A binder for this site has to cover exposed aliphatic and aromatic side chains while accommodating the charged residues and backbone polar groups scattered among them. The surface, built from helices, strands and loops, belongs to an aminotransferase class I/class II large domain-containing protein from Alphaproteobacteria.

Target sequence: MGLLAVVTIQDALAEFILSGAYLAHVRRMTRLYKGRRDRMLQALESEAGGRLTNDVPAGGMQLLARCRALSNDHQLSALLLDAGVVARPLSSLFFHKSKEQGLFLGFAAWNEKEIDRAARILGRIVS

Starting minibinder, 89 residues: GLADEIEQLLEKIRQFREEGEYELALAATHFARLRAEQSDVPRRKRQIVISLLVFAAKRPQQVTGGPVTREAVDFMIAVFEQVLRELRS

Predicted starting complex, target first:
Amino acid sequence: MGLLAVVTIQDALAEFILSGAYLAHVRRMTRLYKGRRDRMLQALESEAGGRLTNDVPAGGMQLLARCRALSNDHQLSALLLDAGVVARPLSSLFFHKSKEQGLFLGFAAWNEKEIDRAARILGRIVS
Amino acid sequence: GLADEIEQLLEKIRQFREEGEYELALAATHFARLRAEQSDVPRRKRQIVISLLVFAAKRPQQVTGGPVTREAVDFMIAVFEQVLRELRS
């Protein structure tokens, strides 16, 4: 095994924090993707309004979009994929047939055209 | 609570690794971070947990155009095990 378990991770984390690399990483990712995050949120508000709840952690590269009326996020994921938008279903993360439904939108990997297209498609589907 | 959620996500990540679903493992890591940020765990412990989860996802986020590897998922699993130790200490 190329990585020692507990001790190696704690040492690497301590160096990551003490060197200032953690804060630098979070600030860089926030700065680098702020424009795309803001564009994605704005486009979703414009296309879907209050029909979606959108969660993005600070410095995050994905947005979790949820909809109260959404009953089958696998089907929604498949519809988006057919339209050229890759969005993974939240329910895949649970062992039980989950009541939590939603989509991970990986906006950090998308240009503005892809962000706008994803929002338009999602808005039409949840309308 | 958060410890139980992390444990369930860890089990899913192990399953994803064996299924070759490495991108879902990364999605689960991002989701764990979101849940930690939203949790009622005390601030000091919450910051440690969030830092660990950011660290777990860092390598795949830095690979331009490359897929998430099995080795990256191995690292995520090891970090999740440490997160559970922090939450249960």
């Amino acid at each position: 095994m190329g990585l020692l378990a507990v001790v190696t991770i704690q040492d690497a984390l301590a160096e990551f924090i003490l060197s200032g690399a953690y804060l630098a990483h979070v600030r860089r990712m926030t700065r680098l993707y702020k424009g795309r995050r803001d564009r994605m949120l704005q486009a979703l508000e414009s296309e879907a309004g209050g029909r979606l709840t959108n969660d993005v952690p600070a410095g995050g590269m994905q947005l979790l979009a949820r909809c109260r009326a959404l009953s089958n996020d696998h089907q929604l994921s498949a519809l988006l994929l057919d339209a050229g938008v890759v969005a993974r279903p939240l329910s895949s993360l649970f062992f039980h047939k989950s009541k939590e439904q939603g989509l991970f939108l990986g906006f950090a990997a998308w240009n503005e055209k892809e962000i706008d297209r994803a929002a338009r498609i999602l808005g039409r589907i949840v309308s | 609570g958060l410890a139980d959620e992390i444990e369930q996500l860890l089990e899913k990540i192990r399953q994803f690794r064996e299924e070759g679903e490495y991108e879902l493992a990364l999605a689960a890591t991002h989701f764990a971070r979101l849940r930690a940020e939203q949790s009622d765990v005390p601030r000091r412990k919450r910051q440690i947990v969030i830092s660990l989860l950011v660290f777990a996802a860092k390598r795949p986020q830095q690979v331009t155009g490359g897929p998430v590897t099995r080795e990256a998922v191995d690292f995520m699993i090891a970090v999740f095990e440490q997160v559970l130790r922090e939450l249960r200490s």

All structures and outcomes here are computed rather than measured, so real binding may differ. Each mutant is made from the best design so far, and mutated positions always belong to the binder.

The first mutant combines L to I at position 24, E to L at position 37 and K to E at position 58. With the starting design as the baseline, it lowers predicted affinity. Originally, binder L24 in helix 2 rests against target R88 and S92, and the binder's loop residue K58 against target F16 and H25. The mutant cannot be placed reliably, so contacts do not reveal which mutation is responsible.

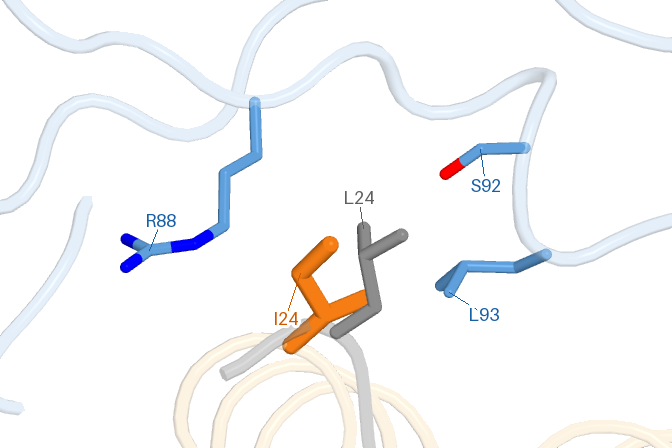
L to I at position 24, with the old side chain gray, the new one orange, and target R88, S92 and L93 blue. The close-ups each come from a single predicted structure, whose polar contacts are dashed; the discussion ignores those that don't recur across predictions.

My guess from the prediction is that R to Y at position 33 with S to V at position 51 leaves binding about unchanged. In binder helix 2, the tyrosine gives up arginine's contact with target P57 and its hydrogen bond to the target A58 backbone. In helix 3, the valine keeps target Y22 and adds I17. Losses and gains may cancel, and the starting design stays.

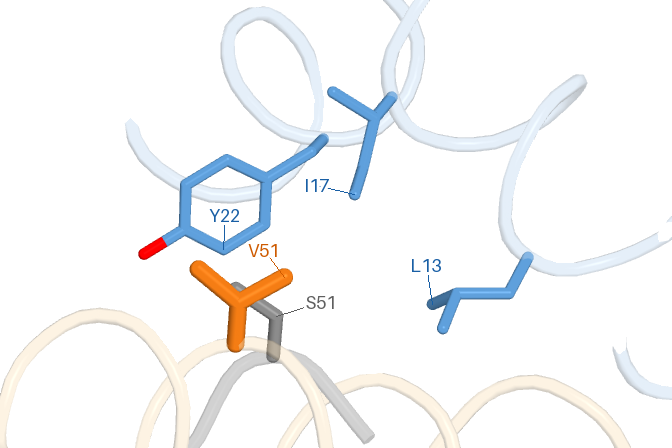
S to V at position 51, beside target L13, I17 and Y22.

Given K to S at position 58 and Q to E at position 61, the model would expect improved binding. The serine keeps target H25 but not F16, and the glutamate in helix 4 lets go of target M61. The binder shifts, bringing its A78 against target I9 and its V79 against target L13. That added hydrophobic contact may explain the gain. Both mutations are carried forward.

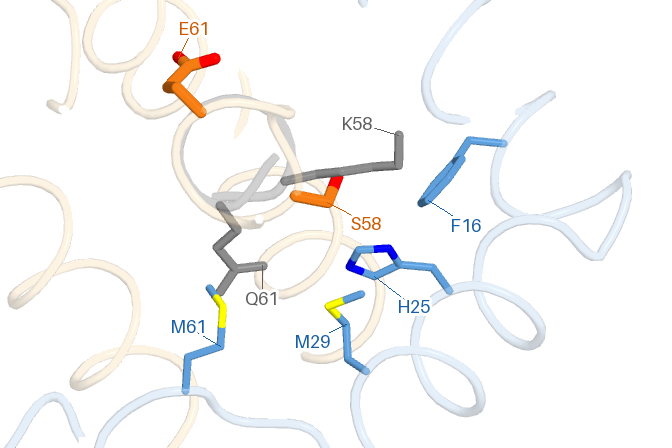
K to S at position 58 and Q to E at position 61, with target F16, H25, M29 and M61.

Under A to K at position 28 and S to T at position 58, the modelled affinity of this binder moves sharply downward. Binder A28 had fitted against target L93, and binder S58 against target H25; now no dependable arrangement emerges. A long, charged lysine probably suits the space beside a leucine poorly, although the threonine may contribute.

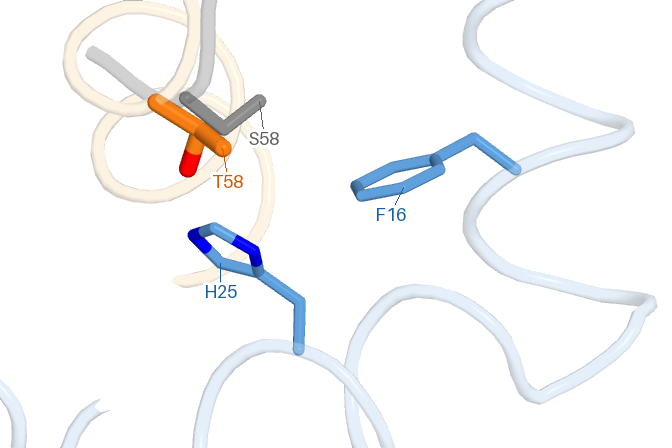
S to T at position 58, overlaid on the earlier pose with target F16 and H25.

Predicted affinity for the mutant with R to I at position 33, S to M at position 58 and Q to E at position 62 goes up greatly. The isoleucine lies against target P57 and A58, the methionine trades target H25 for V26 and M29, and the glutamate only grazes the target. Binder K12 and E37 also gain hydrogen bonds to the target backbone at S92 and A58, respectively. Better nonpolar matching plausibly helps, but no single mutation can take the credit. All three are kept.

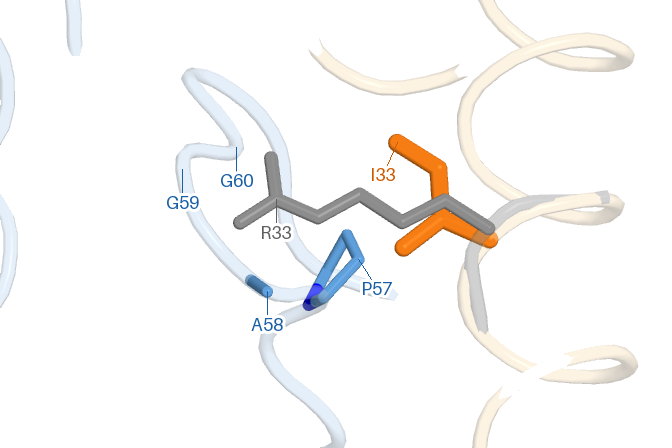
R to I at position 33, alongside target P57, A58, G59 and G60.

With this new best design as the baseline, E to M at position 23 plus V to T at position 54 lowers computed affinity. Position 23 touches target R88 either way, though methionine lacks the complementary charge. In helix 3, position 54 leaves target A58 and hydrogen-bonds to target Y22. A new hydrogen bond need not be a net gain, since its partners must first shed water.

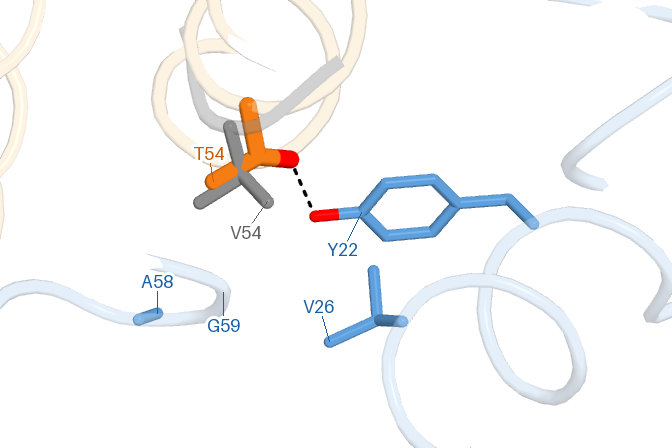
V to T at position 54, among target Y22, V26, A58 and G59.

For K to Y at position 12, F to D at position 31 and E to R at position 37, my reading is that predicted binding weakens severely. The model finds no convincing placement. Binder K12 and E37 had both bonded to the target backbone, and binder F31 had nestled among target L64, L90, L93, F94 and F104. Burying aspartate there is likely costly, though its effect is not isolated.

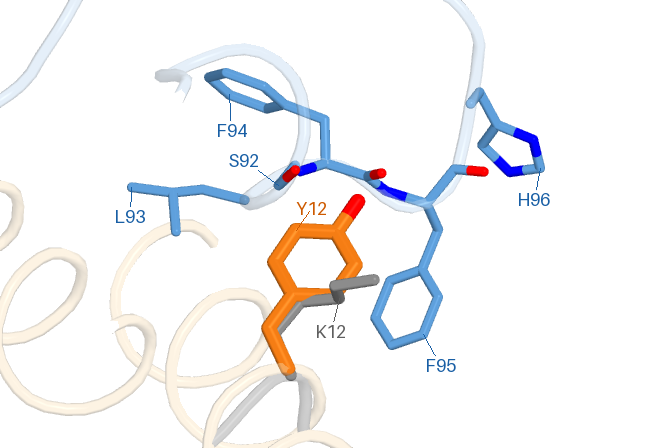
K to Y at position 12, overlaid on the earlier pose with target S92 through H96.

Given L to F at position 26, S to G at position 51 and E to N at position 61, the model would expect essentially unaltered binding. The phenylalanine reaches target M61 and Q62, where leucine only brushed Q62. The glycine exchanges serine's contacts with target I17 and Y22 for a hydrogen bond from its own backbone to Y22. Position 61 still has no consistent partner. None of these is kept.

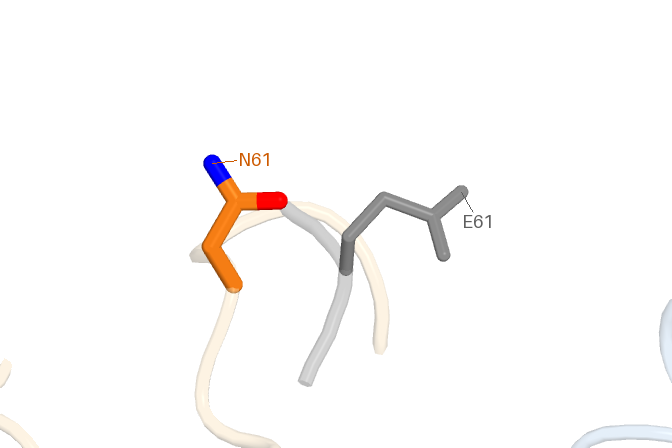
E to N at position 61, with the old binder overlaid on the new pose and no target residue near enough to draw.

Under F to I at position 16 and L to K at position 52, expected affinity moves downward. Binder position 16 nearly loses target L93, and position 52 disengages from target L13. The binder shifts, and its K12 loses the hydrogen bond to target S92. Both mutations pull hydrophobic cover from a target leucine, which probably explains the decline.

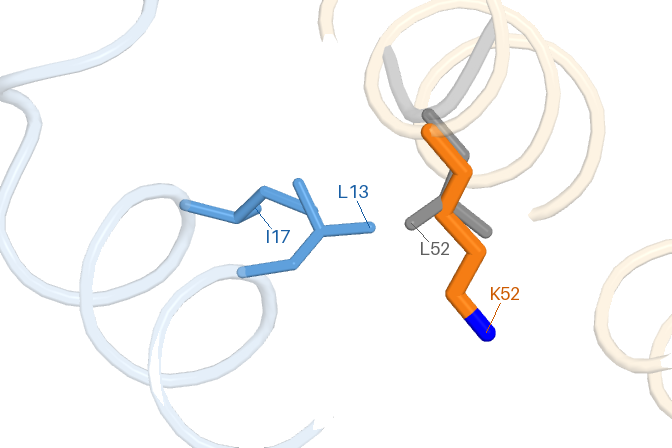
L to K at position 52, near target L13 and I17.

Predicted affinity for the mutant with F to M at position 31 and E to V at position 37 goes down steeply, and its placement is uncertain. Methionine is hydrophobic, but may not fill the target's leucine and phenylalanine cluster as a flat ring does. Valine cannot reproduce glutamate's hydrogen bond to target A58, so either loss could matter.

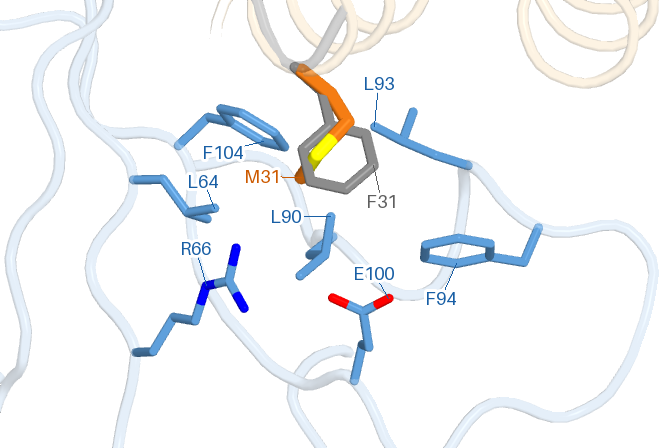
F to M at position 31, overlaid on the earlier pose with target L64, L90, L93, F94 and F104.

Against the best design so far, S to D at position 51 with M to Q at position 58 raises predicted affinity. The aspartate gives up target I17 but hydrogen-bonds to target Y22. The glutamine keeps target M29, swaps V26 for M61 and bonds to the target G59 backbone. Nearby, the backbone of binder V63 gains a hydrogen bond to target Y33. These polar groups seem to find partners while preserving packing, and both mutations are carried forward.

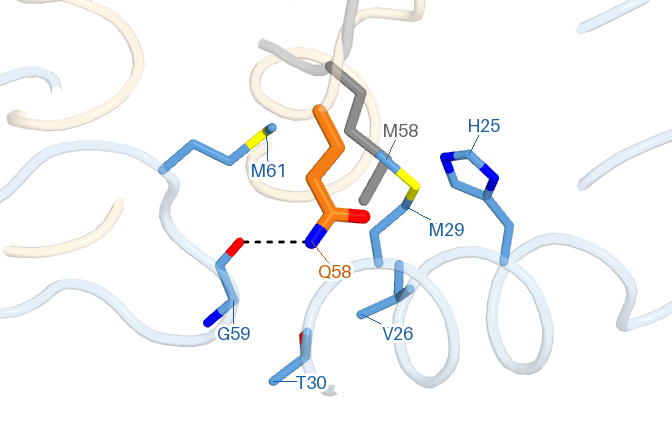
M to Q at position 58, among target V26, M29, G59 and M61.

My guess, following the model, is that K to E at position 12, L to K at position 34 and V to A at position 54 together weaken binding drastically. No trustworthy complex results. Binder K12 had lain along target S92 through F95, binder L34 against target D55, P57 and L64, and binder V54 against target V26, A58 and G59. Charge reversal, added charge and lost bulk could each contribute.

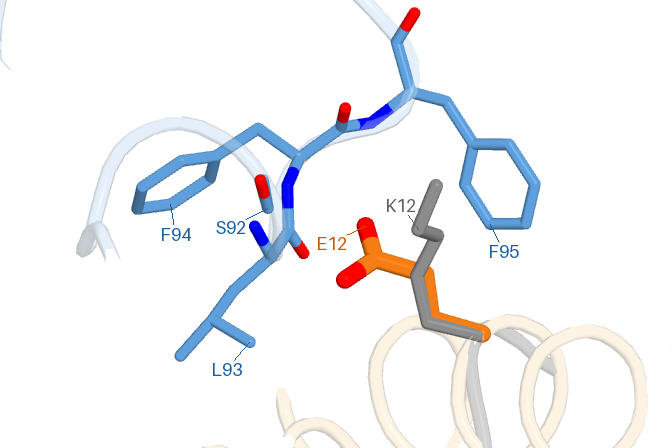
K to E at position 12, overlaid on the earlier pose with target S92, L93, F94 and F95.

Given V to E at position 54, Q to D at position 58 and E to L at position 62, the model would expect diminished binding. The glutamate bonds to target Y22 but leaves V26 and G59. The shorter aspartate loses target M29 and the G59 hydrogen bond, while the leucine loses target M61. The new bond apparently cannot repay these losses.

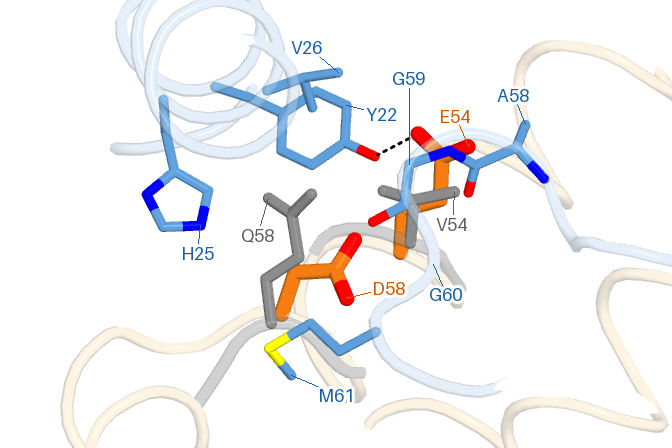
V to E at position 54 and Q to D at position 58, with target Y22, V26, G59 and M61.

Under E to A at position 23 and F to R at position 55, computed affinity hardly moves. The alanine only skims target R88. The arginine abandons phenylalanine's contacts with target L13, F16 and H25, leaning instead on target Y22 and hydrogen-bonding to it through the binder backbone. This may compensate, but the mutant is not adopted.

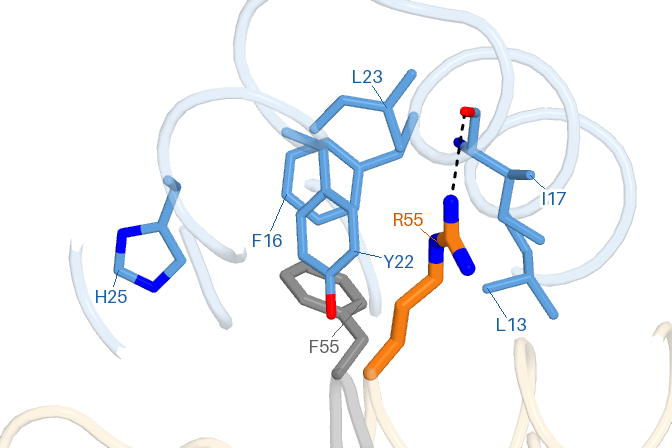
F to R at position 55, with target L13, F16, Y22 and H25.

Predicted affinity for the mutant with L to F at position 9 and K to Y at position 12 goes far down. The binder docks differently, with both new rings in helix 1 meeting target I9 and the tyrosine also meeting Q10. The lysine's hold on target S92 through F95 is gone, suggesting that aromatic bulk is no substitute for it.

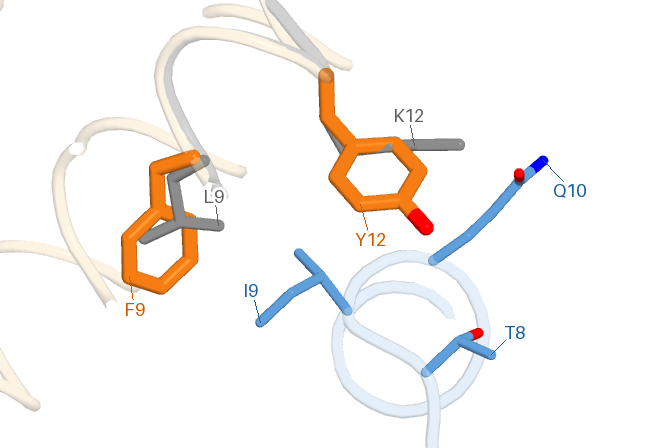
L to F at position 9 and K to Y at position 12, with the old binder overlaid on the new pose by target T8, I9 and Q10.

Relative to the best design so far, Q to E at position 15, A to L at position 28 and D to E at position 51 lower modelled affinity greatly. In a different binding arrangement, position 15 loses its faint contact with target F95, position 28 moves from target L93 to I9 and L13, and position 51 leaves target Y22 for the region around F107. As with lysine earlier, position 28 may lack room for a larger residue.

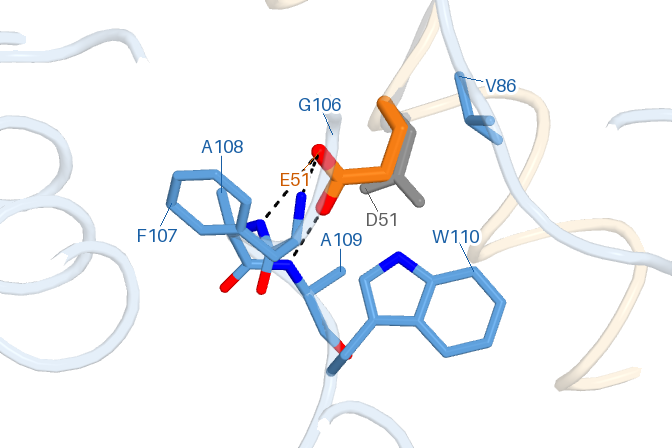
D to E at position 51, with the old binder overlaid on the new pose by target V86 and G106 through W110.

My expectation is that V to D at position 54 with Q to D at position 58 weakens binding. Binder D54 bonds to target Y22 but loses valine's packing. Binder D58 bonds to target H25 in place of G59, and the hydrogen bonds from binder H30 and V63 disappear. Again, carboxylates here seem to disturb more than they supply.

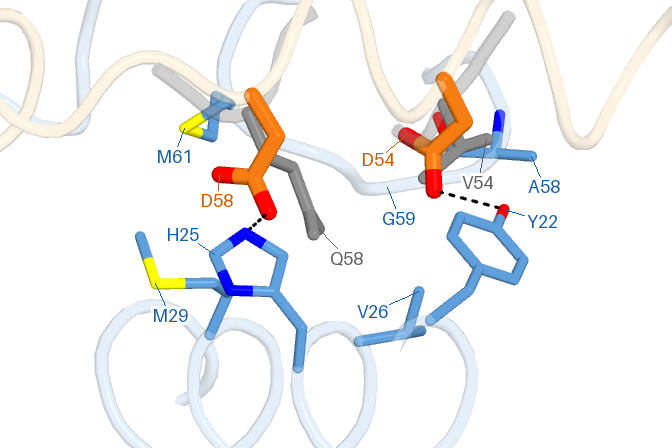
V to D at position 54 and Q to D at position 58, with target Y22, H25, M29, G59 and M61.

Given H to F at position 30 and F to R at position 31, the model would expect greatly diminished binding. The binder settles differently: position 30 leaves the target loop spanning P57 to Q62 for the helix around H25, and position 31 leaves its hydrophobic cluster for target L13 and F16. That cluster probably accommodates a charged group poorly, though the histidine's bond to the target M61 backbone is lost too.

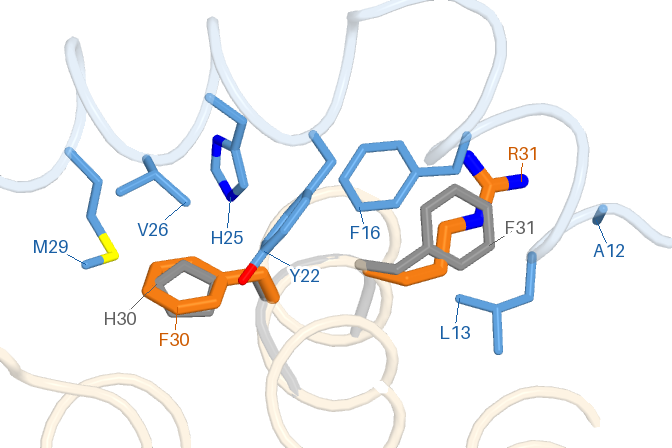
H to F at position 30 and F to R at position 31, with the old binder overlaid on the new pose by target L13, F16, Y22 and H25.

Under L to W at position 26, F to M at position 55 and Q to E at position 82, predicted affinity stays about level. The tryptophan reaches target M61, the methionine trades target L13, F16 and H25 for I17 and Y22, and position 82 in helix 5 remains marginal. One set of nonpolar contacts appears to replace another, and the mutations are not kept.

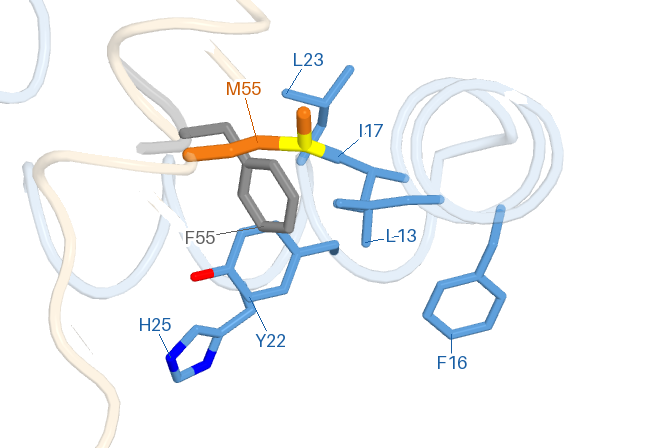
F to M at position 55, with target L13, F16, I17, Y22 and H25.

The best design overall carries R to I at position 33, S to D at position 51, K to Q at position 58, and Q to E at positions 61 and 62. Its interface is confidently modelled, and it is predicted to bind far better than the start.

Final sequence: GLADEIEQLLEKIRQFREEGEYELALAATHFAILRAEQSDVPRRKRQIVIDLLVFAAQRPEEVTGGPVTREAVDFMIAVFEQVLRELRS

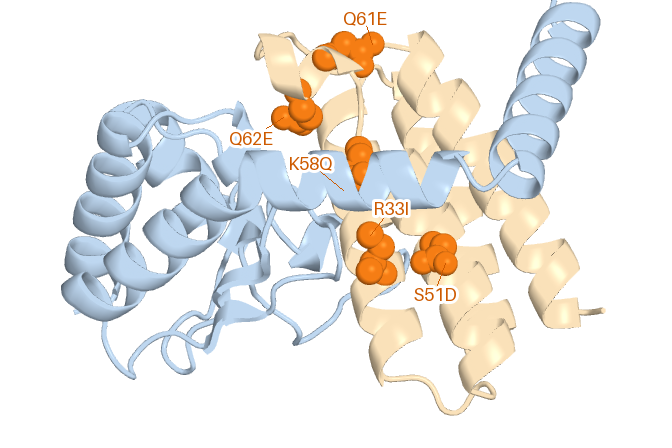
The whole final complex, with the target pale blue, the binder pale orange and side chains that differ from the start as orange spheres.

The predictions favor a binder with phenylalanine at position 31, seated among target L64, L90, L93, F94 and F104. Around it they favor lysine at 12 along the target's S92 to F95 stretch, a small alanine at 28, hydrophobic residues at 16, 34 and 52, and histidine at 30 and glutamate at 37 to bond with the target backbone. Toward target Y22 and the P57 to M61 loop, they favor isoleucine at 33, aspartate at 51, valine at 54 and a long, neutral glutamine or methionine at 58. Binder positions 26 and 55 appear more forgiving.

Because the mutations come in groups, each preference is an inference. With that caution, the predictions argue against replacing binder F31 or K12, enlarging position 28, charging position 34 or 52, placing an acid at 58, or trading the nonpolar packing at 54 for a hydrogen bond.